Nanobody substitutions against a bacterial chorismate mutase

The starting design is a 125-residue nanobody (VHH) that sets all three of its CDR loops against a bacterial chorismate mutase, bridging a loop of the enzyme and an acidic stretch of helix near the end of the target chain. All structures and outcomes here come from computational prediction rather than measurement, so real binding may differ.

Target sequence: MLNLDDVRKSIDEIDSNLIQLLAKRYSICREVAHYKKTNGIPMMQPNRVEEVKGRCARMAEEQSLSGDFARQLYTLIINEACRIEDVIIDGE

Starting design: QVQLVETGGGLVQTGGSLRLSCKASGRTFENLRMGWFRQAPGKERDFVAKILPIGGGTTYADSVKGRFTISRDNASNMVYLLMNNLKPEDTAVYYCAAAPSNVGMTKSDESKLYWGQGTQVTVSS

Residues are numbered sequentially along each chain, with no antibody numbering scheme. On the helix, binder Arg33 forms a salt bridge with target Asp86, and binder Lys50 pairs with target Asp86 and Asp90. The binder's Leu52 and Thr106 rest against those aspartates. Along the loop, binder Asn31, Ser101 and Asn102 make hydrogen bonds to the target segment from Gly40 to Gln45. Binder Ile54 sits where the two regions meet.

The first trial combines I54P in CDR2 with G104I in CDR3 and is predicted to diminish binding. Binder Ile54 nestles among target Met44, Gln45, Pro46, Val49 and Cys82, while binder Gly104 only grazes target Ile89 and Asp90. The variant cannot be placed reliably, so its contacts are unknown. Proline may fill the largely nonpolar patch poorly and distort CDR2, though either substitution could be responsible.

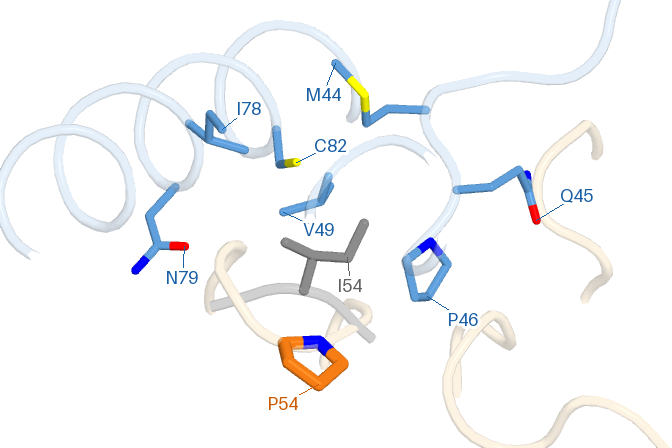
I54P overlaid on the starting pose near target Pro46, Val49 and Cys82, with the old side chain gray, the new one orange and target residues blue. Dashes in these pictures mark polar contacts in a single prediction; the text follows the consensus of the predictions, so the two can differ.

R33H with S101I comes out behind the starting design in the prediction. Binder Arg33 bridges to target Asp86 and leans on target Ile89, and binder Ser101 hydrogen-bonds to the target's Gln45 and Met43 backbone. No dependable arrangement emerges for the variant. Histidine is shorter than arginine and mostly neutral, and isoleucine has no hydroxyl, so polar contacts on both sides of the site are probably lost.

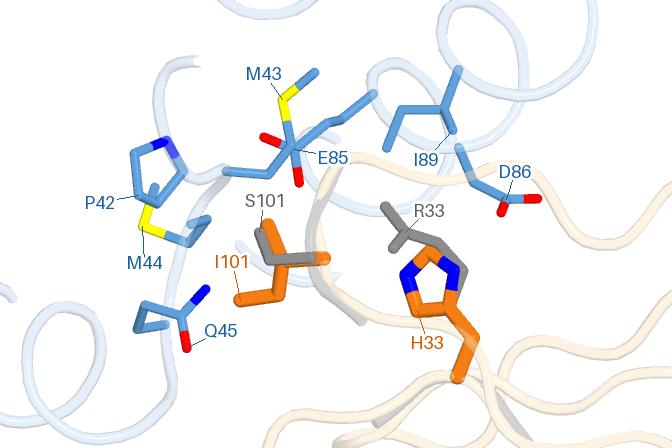
S101I and R33H overlaid on the starting pose, with target Met43, Gln45, Asp86 and Ile89.

Together, I54R, T59H and N102L are predicted to diminish binding, and the nanobody's position becomes uncertain. Arginine would bring a charge into the patch occupied by binder Ile54. Leucine lacks the amide with which binder Asn102 bonds to the backbone of target Gly40. Both seem likelier causes than replacing binder Thr59, which only brushes target Asp86.

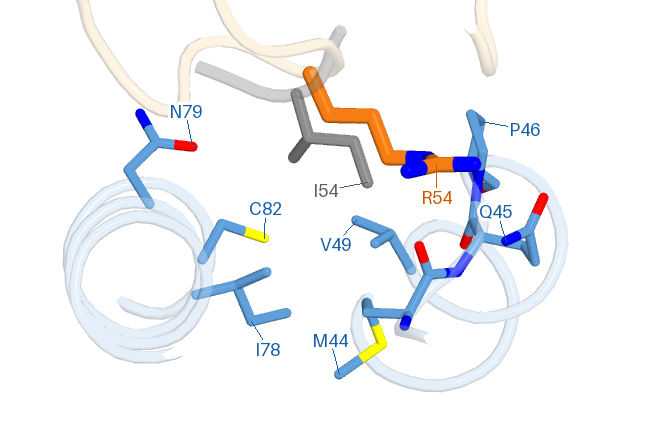
I54R overlaid on the starting pose among target Met44, Pro46, Val49 and Cys82.

The pair K50H and I54Y also falls behind the starting design in the prediction. With no trustworthy model of the complex, the explanation is an inference: histidine is unlikely to keep the salt bridges from binder Lys50 to target Asp86 and Asp90, and tyrosine may be too bulky for the space beside target Val49 and Cys82.

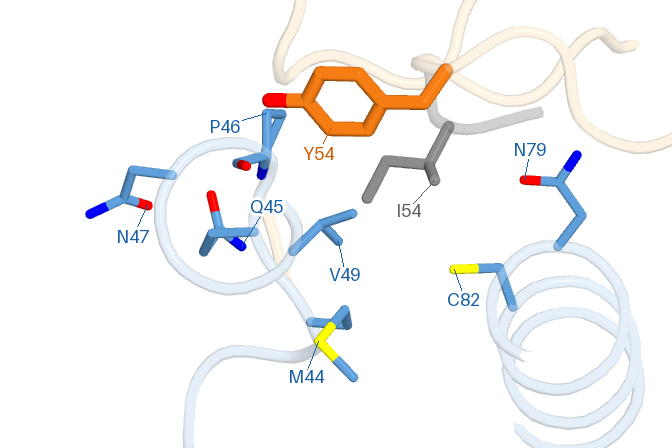
I54Y overlaid on the starting pose beside target Pro46, Val49 and Cys82.

The next trial brings together L52I, G57Y and T106L and is predicted to boost binding greatly. Binder Ile52 keeps the leucine's contact with target Asp86 and also reaches target Cys82. Where glycine has no stable contact, binder Tyr57 lies against target Asn79 and Arg83. Binder Leu106 rests on target Asp90 as threonine does, and adds a hydrogen bond to it from its own backbone.

Elsewhere, binder Lys107 meets target Asp90, binder Asn31 slips off target Pro46, and the side chain of binder Ser101 loses its bond to the target's Met43 backbone. Broader coverage of the helix plausibly explains the gain, although no single substitution can take the credit. All three are carried forward in the current lead.

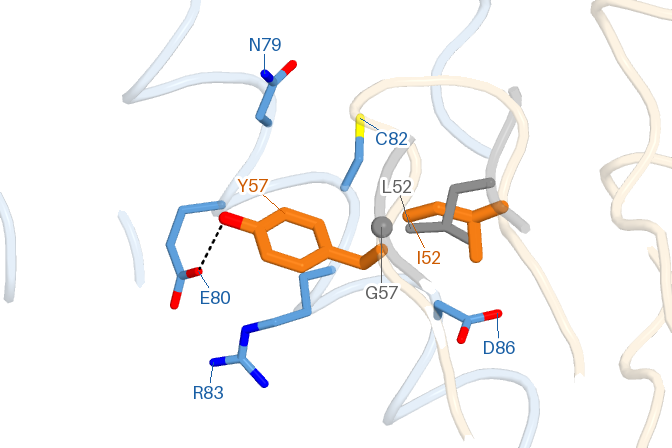
L52I and G57Y beside target Asn79, Cys82, Arg83 and Asp86.

With N31L, I52H and S101W, the design comes out far behind the current lead in the prediction. In the lead, binder Asn31 is marginal, binder Ile52 sits on the helix, and binder Ser101 lies against target Pro42 while bonding to target Met43 and Gln45. The variant finds no reliable placement. Tryptophan may crowd the target loop, and the more polar histidine may fit poorly beside target Cys82.

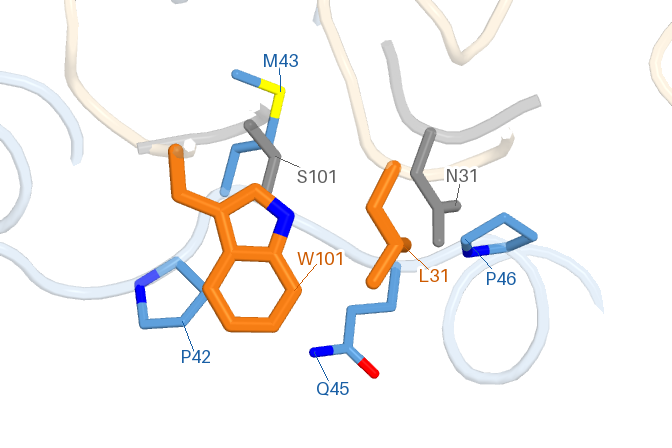
S101W and N31L beside target Pro42, Met43, Gln45 and Pro46.

Combining R33K, I52Q and I54N is predicted to diminish binding sharply, again without a dependable structure. Lysine keeps the charge that faces target Asp86, but both CDR2 isoleucines become polar amides. Burying amides around target Val49 and Cys82 is probably costly, because they must shed water and may find no hydrogen-bond partner in return.

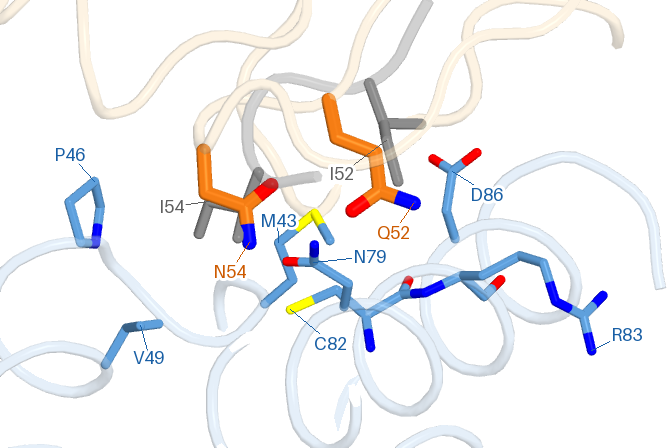
I54N and I52Q near target Pro46, Val49, Cys82 and Asp86.

Two CDR3 prolines, G104P and S108P, put the design ahead in the prediction. Their own contacts hardly change: binder position 104 still skims target Ile89 and Asp90, and position 108 has no lasting contact. Binder Arg33 gains a salt bridge to target Asp90, and binder Asn102 settles against target Gly40. Meanwhile the binder's Ile54, Ser101 and Lys107 lose their contacts with the target's Met44, Gln45 and Asp90, respectively. Proline restricts backbone motion, so the benefit may come from holding CDR3 in a suitable shape. Both substitutions join the current lead.

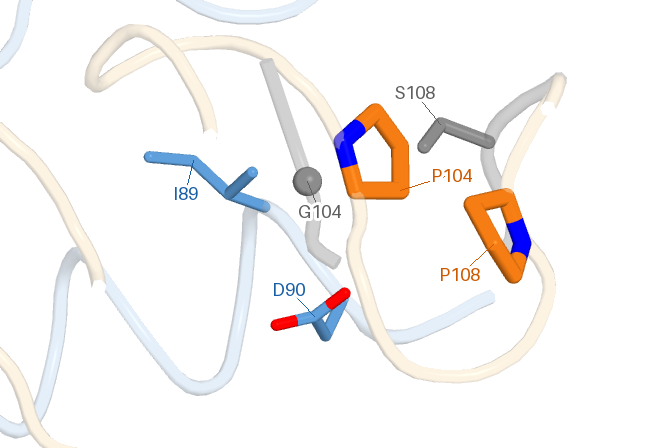
G104P and S108P, shown with target Ile89 and Asp90.

A trial of I52V, G55L and S101D lands far behind in the prediction, and its geometry is unresolved. Valine shortens the binder side chain that reaches target Cys82, and leucine adds bulk where binder Gly55 passes close to target Asn79. Aspartate normally cannot donate a side-chain hydrogen bond, which may make it a poor stand-in for binder Ser101 against the backbone of target Met43.

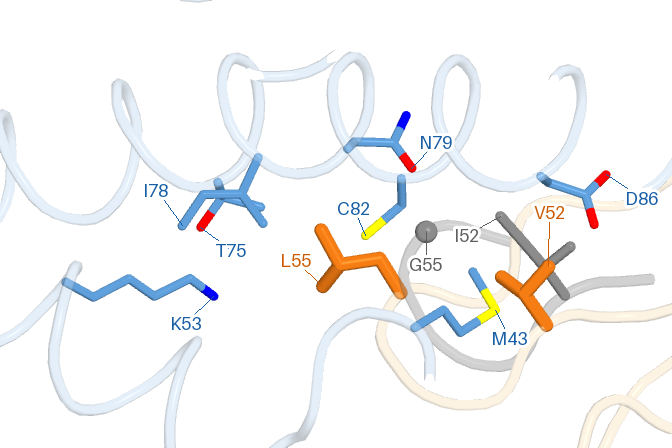
I52V and G55L near target Ile78, Asn79, Cys82 and Asp86.

N31S, P100E and E110Y together are predicted to boost binding. Binder Ser31 gives up the asparagine's hydrogen bond to target Gln45, and binder positions 100 and 110 have no consistent target contact before or after, so the substituted residues' contacts do not explain the result. The effect may be indirect: binder Ile54 regains target Met44, binder Ser101 again bonds to target Gln45, and binder Asn102 shifts its packing from target Gly40 to Ile41. The current lead takes on all three substitutions.

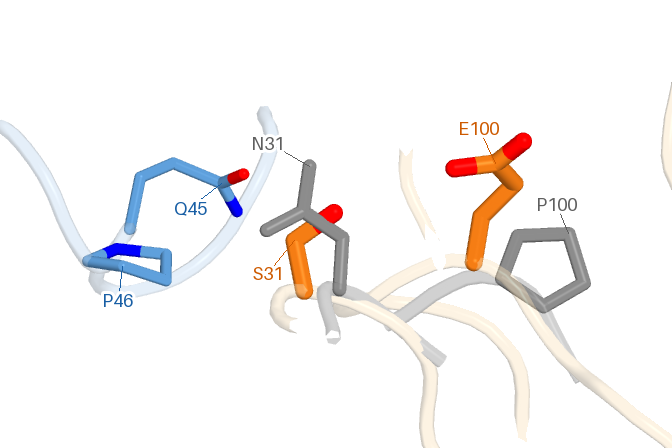
N31S and P100E, shown with target Gln45 and Pro46.

Pairing Y57K with P104I is predicted to diminish binding by a wide margin. Binder Lys57 still lies against target Arg83, but sets a positive charge beside another where the lead has an aromatic ring. Binder Pro104, which by now rests on target Ile89, gives way to an isoleucine that scarcely reaches it. Binder Arg33 also loses target Ile89, binder Asn102 leaves target Met43, and binder Leu106 drops its backbone bond to target Asp90, suggesting a wider loosening around CDR3.

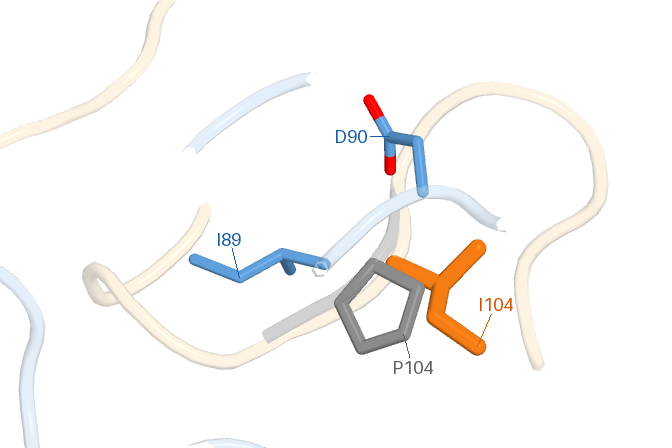
P104I beside target Ile89 and Asp90.

For S101Q, P104G and L106S, the prediction puts the variant far behind the current lead. Binder Gln101 bonds to the backbone of target Met44, in place of the serine's bonds to target Met43 and Gln45. Binder Gly104 largely loses target Ile89, and binder Ser106 bonds to target Asp90 through its side chain instead of its backbone. Binder Glu30 and Asn102 also come away from target Pro46 and Met43, respectively. The new hydrogen bonds apparently do not make up for the lost fit.

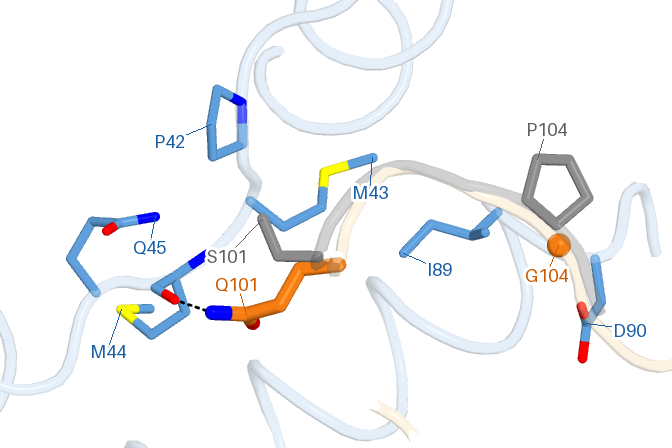
S101Q and P104G with target Met43, Met44, Gln45 and Ile89.

Introducing S31Y, Y57I and P104L is predicted to diminish binding greatly. Each new side chain does touch the target: binder Tyr31 covers target Gln45 and Pro46, binder Ile57 keeps the contact with target Arg83, and binder Leu104 meets target Asp90 instead of Ile89. However, the binder's Glu30, Arg33 and Ile54 lose the target's Pro46, Ile89 and Met44, respectively, with Arg33 now resting on target Asp90. The added bulk may displace better contacts, and losing the aromatic ring or the proline could also matter.

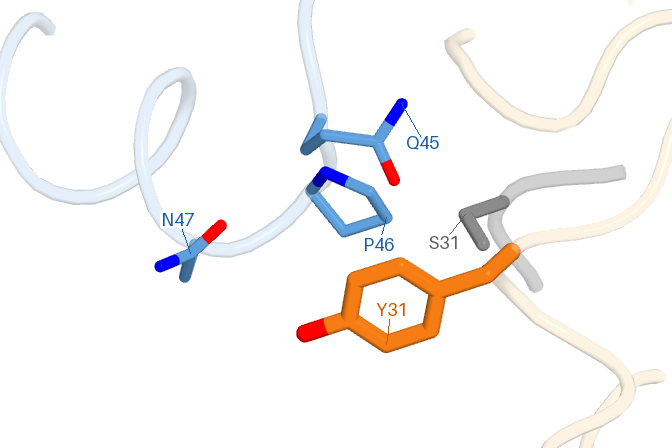
S31Y beside target Gln45, Pro46 and Asn47.

K50R with N102D comes out far behind in the prediction. Binder Arg50 preserves the salt bridges to target Asp86 and Asp90, and binder Tyr57 gains contact with target Asp86. The visible loss is at binder position 102. Asparagine there bonds to the backbones of target Gly40 and Ile41 and lies against target Ile41 and Met43, whereas aspartate hardly engages them. Backbone carbonyls need a hydrogen-bond donor, which makes N102D the likelier cause, though it is not tested alone.

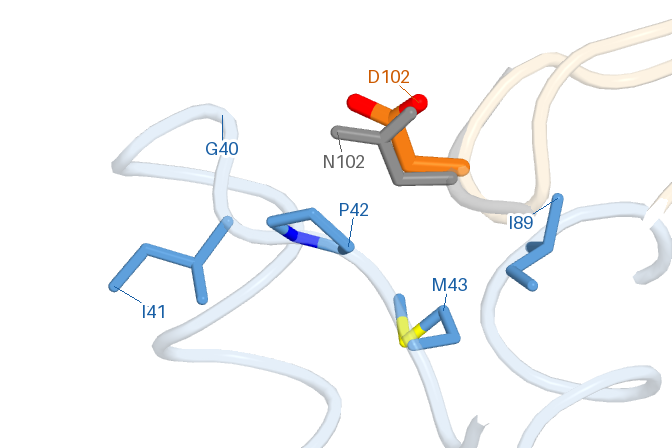
N102D beside target Gly40, Ile41, Met43 and Ile89.

The combination of I52L, S101V and L106Q is predicted to diminish binding steeply. Returning to leucine at binder position 52 forfeits target Cys82. Binder Val101 touches target Pro42 but lacks the serine's hydrogen bonds, while binder Gln106 keeps the leucine's contacts with target Asp90. The binder's Glu30, Ile54 and Asn102 also lose their links to the target's Pro46, Met44 and Gly40, respectively, which points to a poorer fit along the loop.

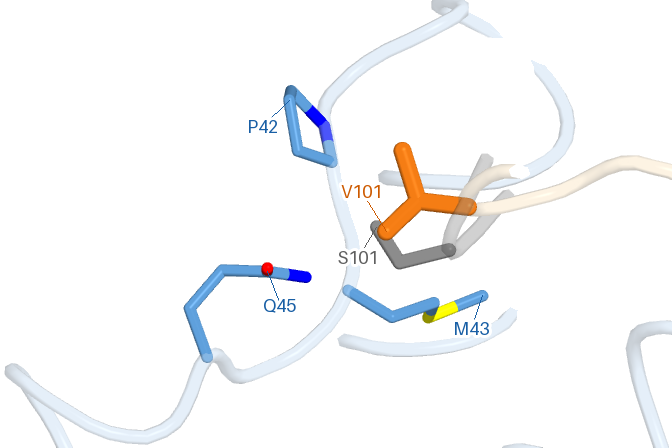
S101V beside target Pro42, Met43 and Gln45.

R33Y, K50I and L106G leave the design far behind in the prediction, with no credible placement on the target. In the current lead, binder Arg33 and Lys50 each pair with target Asp86 and Asp90, and binder Leu106 rests against the latter. Removing both positive charges and the leucine side chain probably leaves this acidic surface without a complementary partner.

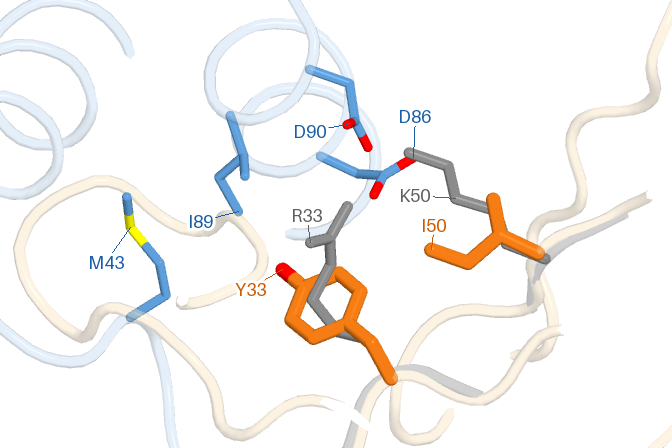
R33Y and K50I overlaid on the current lead's pose near target Asp86, Ile89 and Asp90.

Making E30Y, R33K and S101Q together is predicted to diminish binding. Binder Tyr30 touches target Pro46 as the glutamate does, and binder Lys33 keeps the salt bridges but loses target Ile89. Binder Gln101 stays against target Met43, yet again trades the serine's hydrogen bonds for one to the backbone of target Met44. Next door, binder Asn102 loses its bond to target Gly40 and its packing with target Ile41, perhaps because the longer glutamine shifts CDR3.

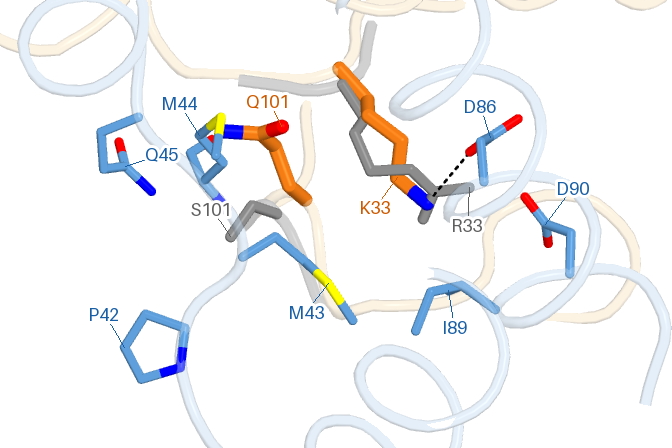
S101Q and R33K with target Met43, Met44, Asp86, Ile89 and Asp90.

The best design overall carries N31S, L52I, G57Y, P100E, G104P, T106L, S108P and E110Y. It comes out far ahead of the starting design in the prediction, and its interface is modelled with moderate confidence.

Final design: QVQLVETGGGLVQTGGSLRLSCKASGRTFESLRMGWFRQAPGKERDFVAKIIPIGGYTTYADSVKGRFTISRDNASNMVYLLMNNLKPEDTAVYYCAAAESNVPMLKPDYSKLYWGQGTQVTVSS

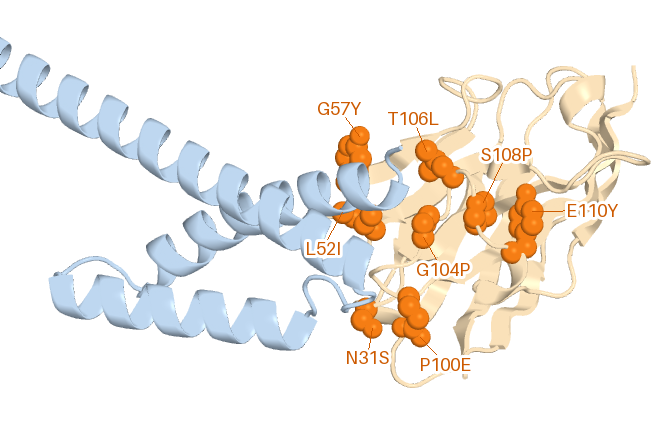
The final complex, with the target pale blue, the binder pale orange and side chains that differ from the start as orange spheres.

On the target helix, the predictions favor positive charges at binder positions 33 and 50, facing target Asp86 and Asp90, with arginine at 33 also reaching target Ile89. They favor isoleucines at binder positions 52 and 54 around target Cys82 and Val49, and tyrosine at binder position 57 against target Arg83. In CDR3, proline at 104 and leucine at 106 suit the end of the helix, where the backbones of binder Met105 and Leu106 bond to target Asp90. Along the target loop from Gly40 to Gln45, the preference is for small, neutral hydrogen-bond donors, as in binder Ser101 and Asn102.

The predictions argue against removing the binder's positive pair, putting polar or bulky residues at 52 and 54, enlarging Ser101, placing an acid at 101 or 102, or replacing Tyr57 or Pro104. Because every trial changes several residues at once, these preferences are better supported as a set than position by position.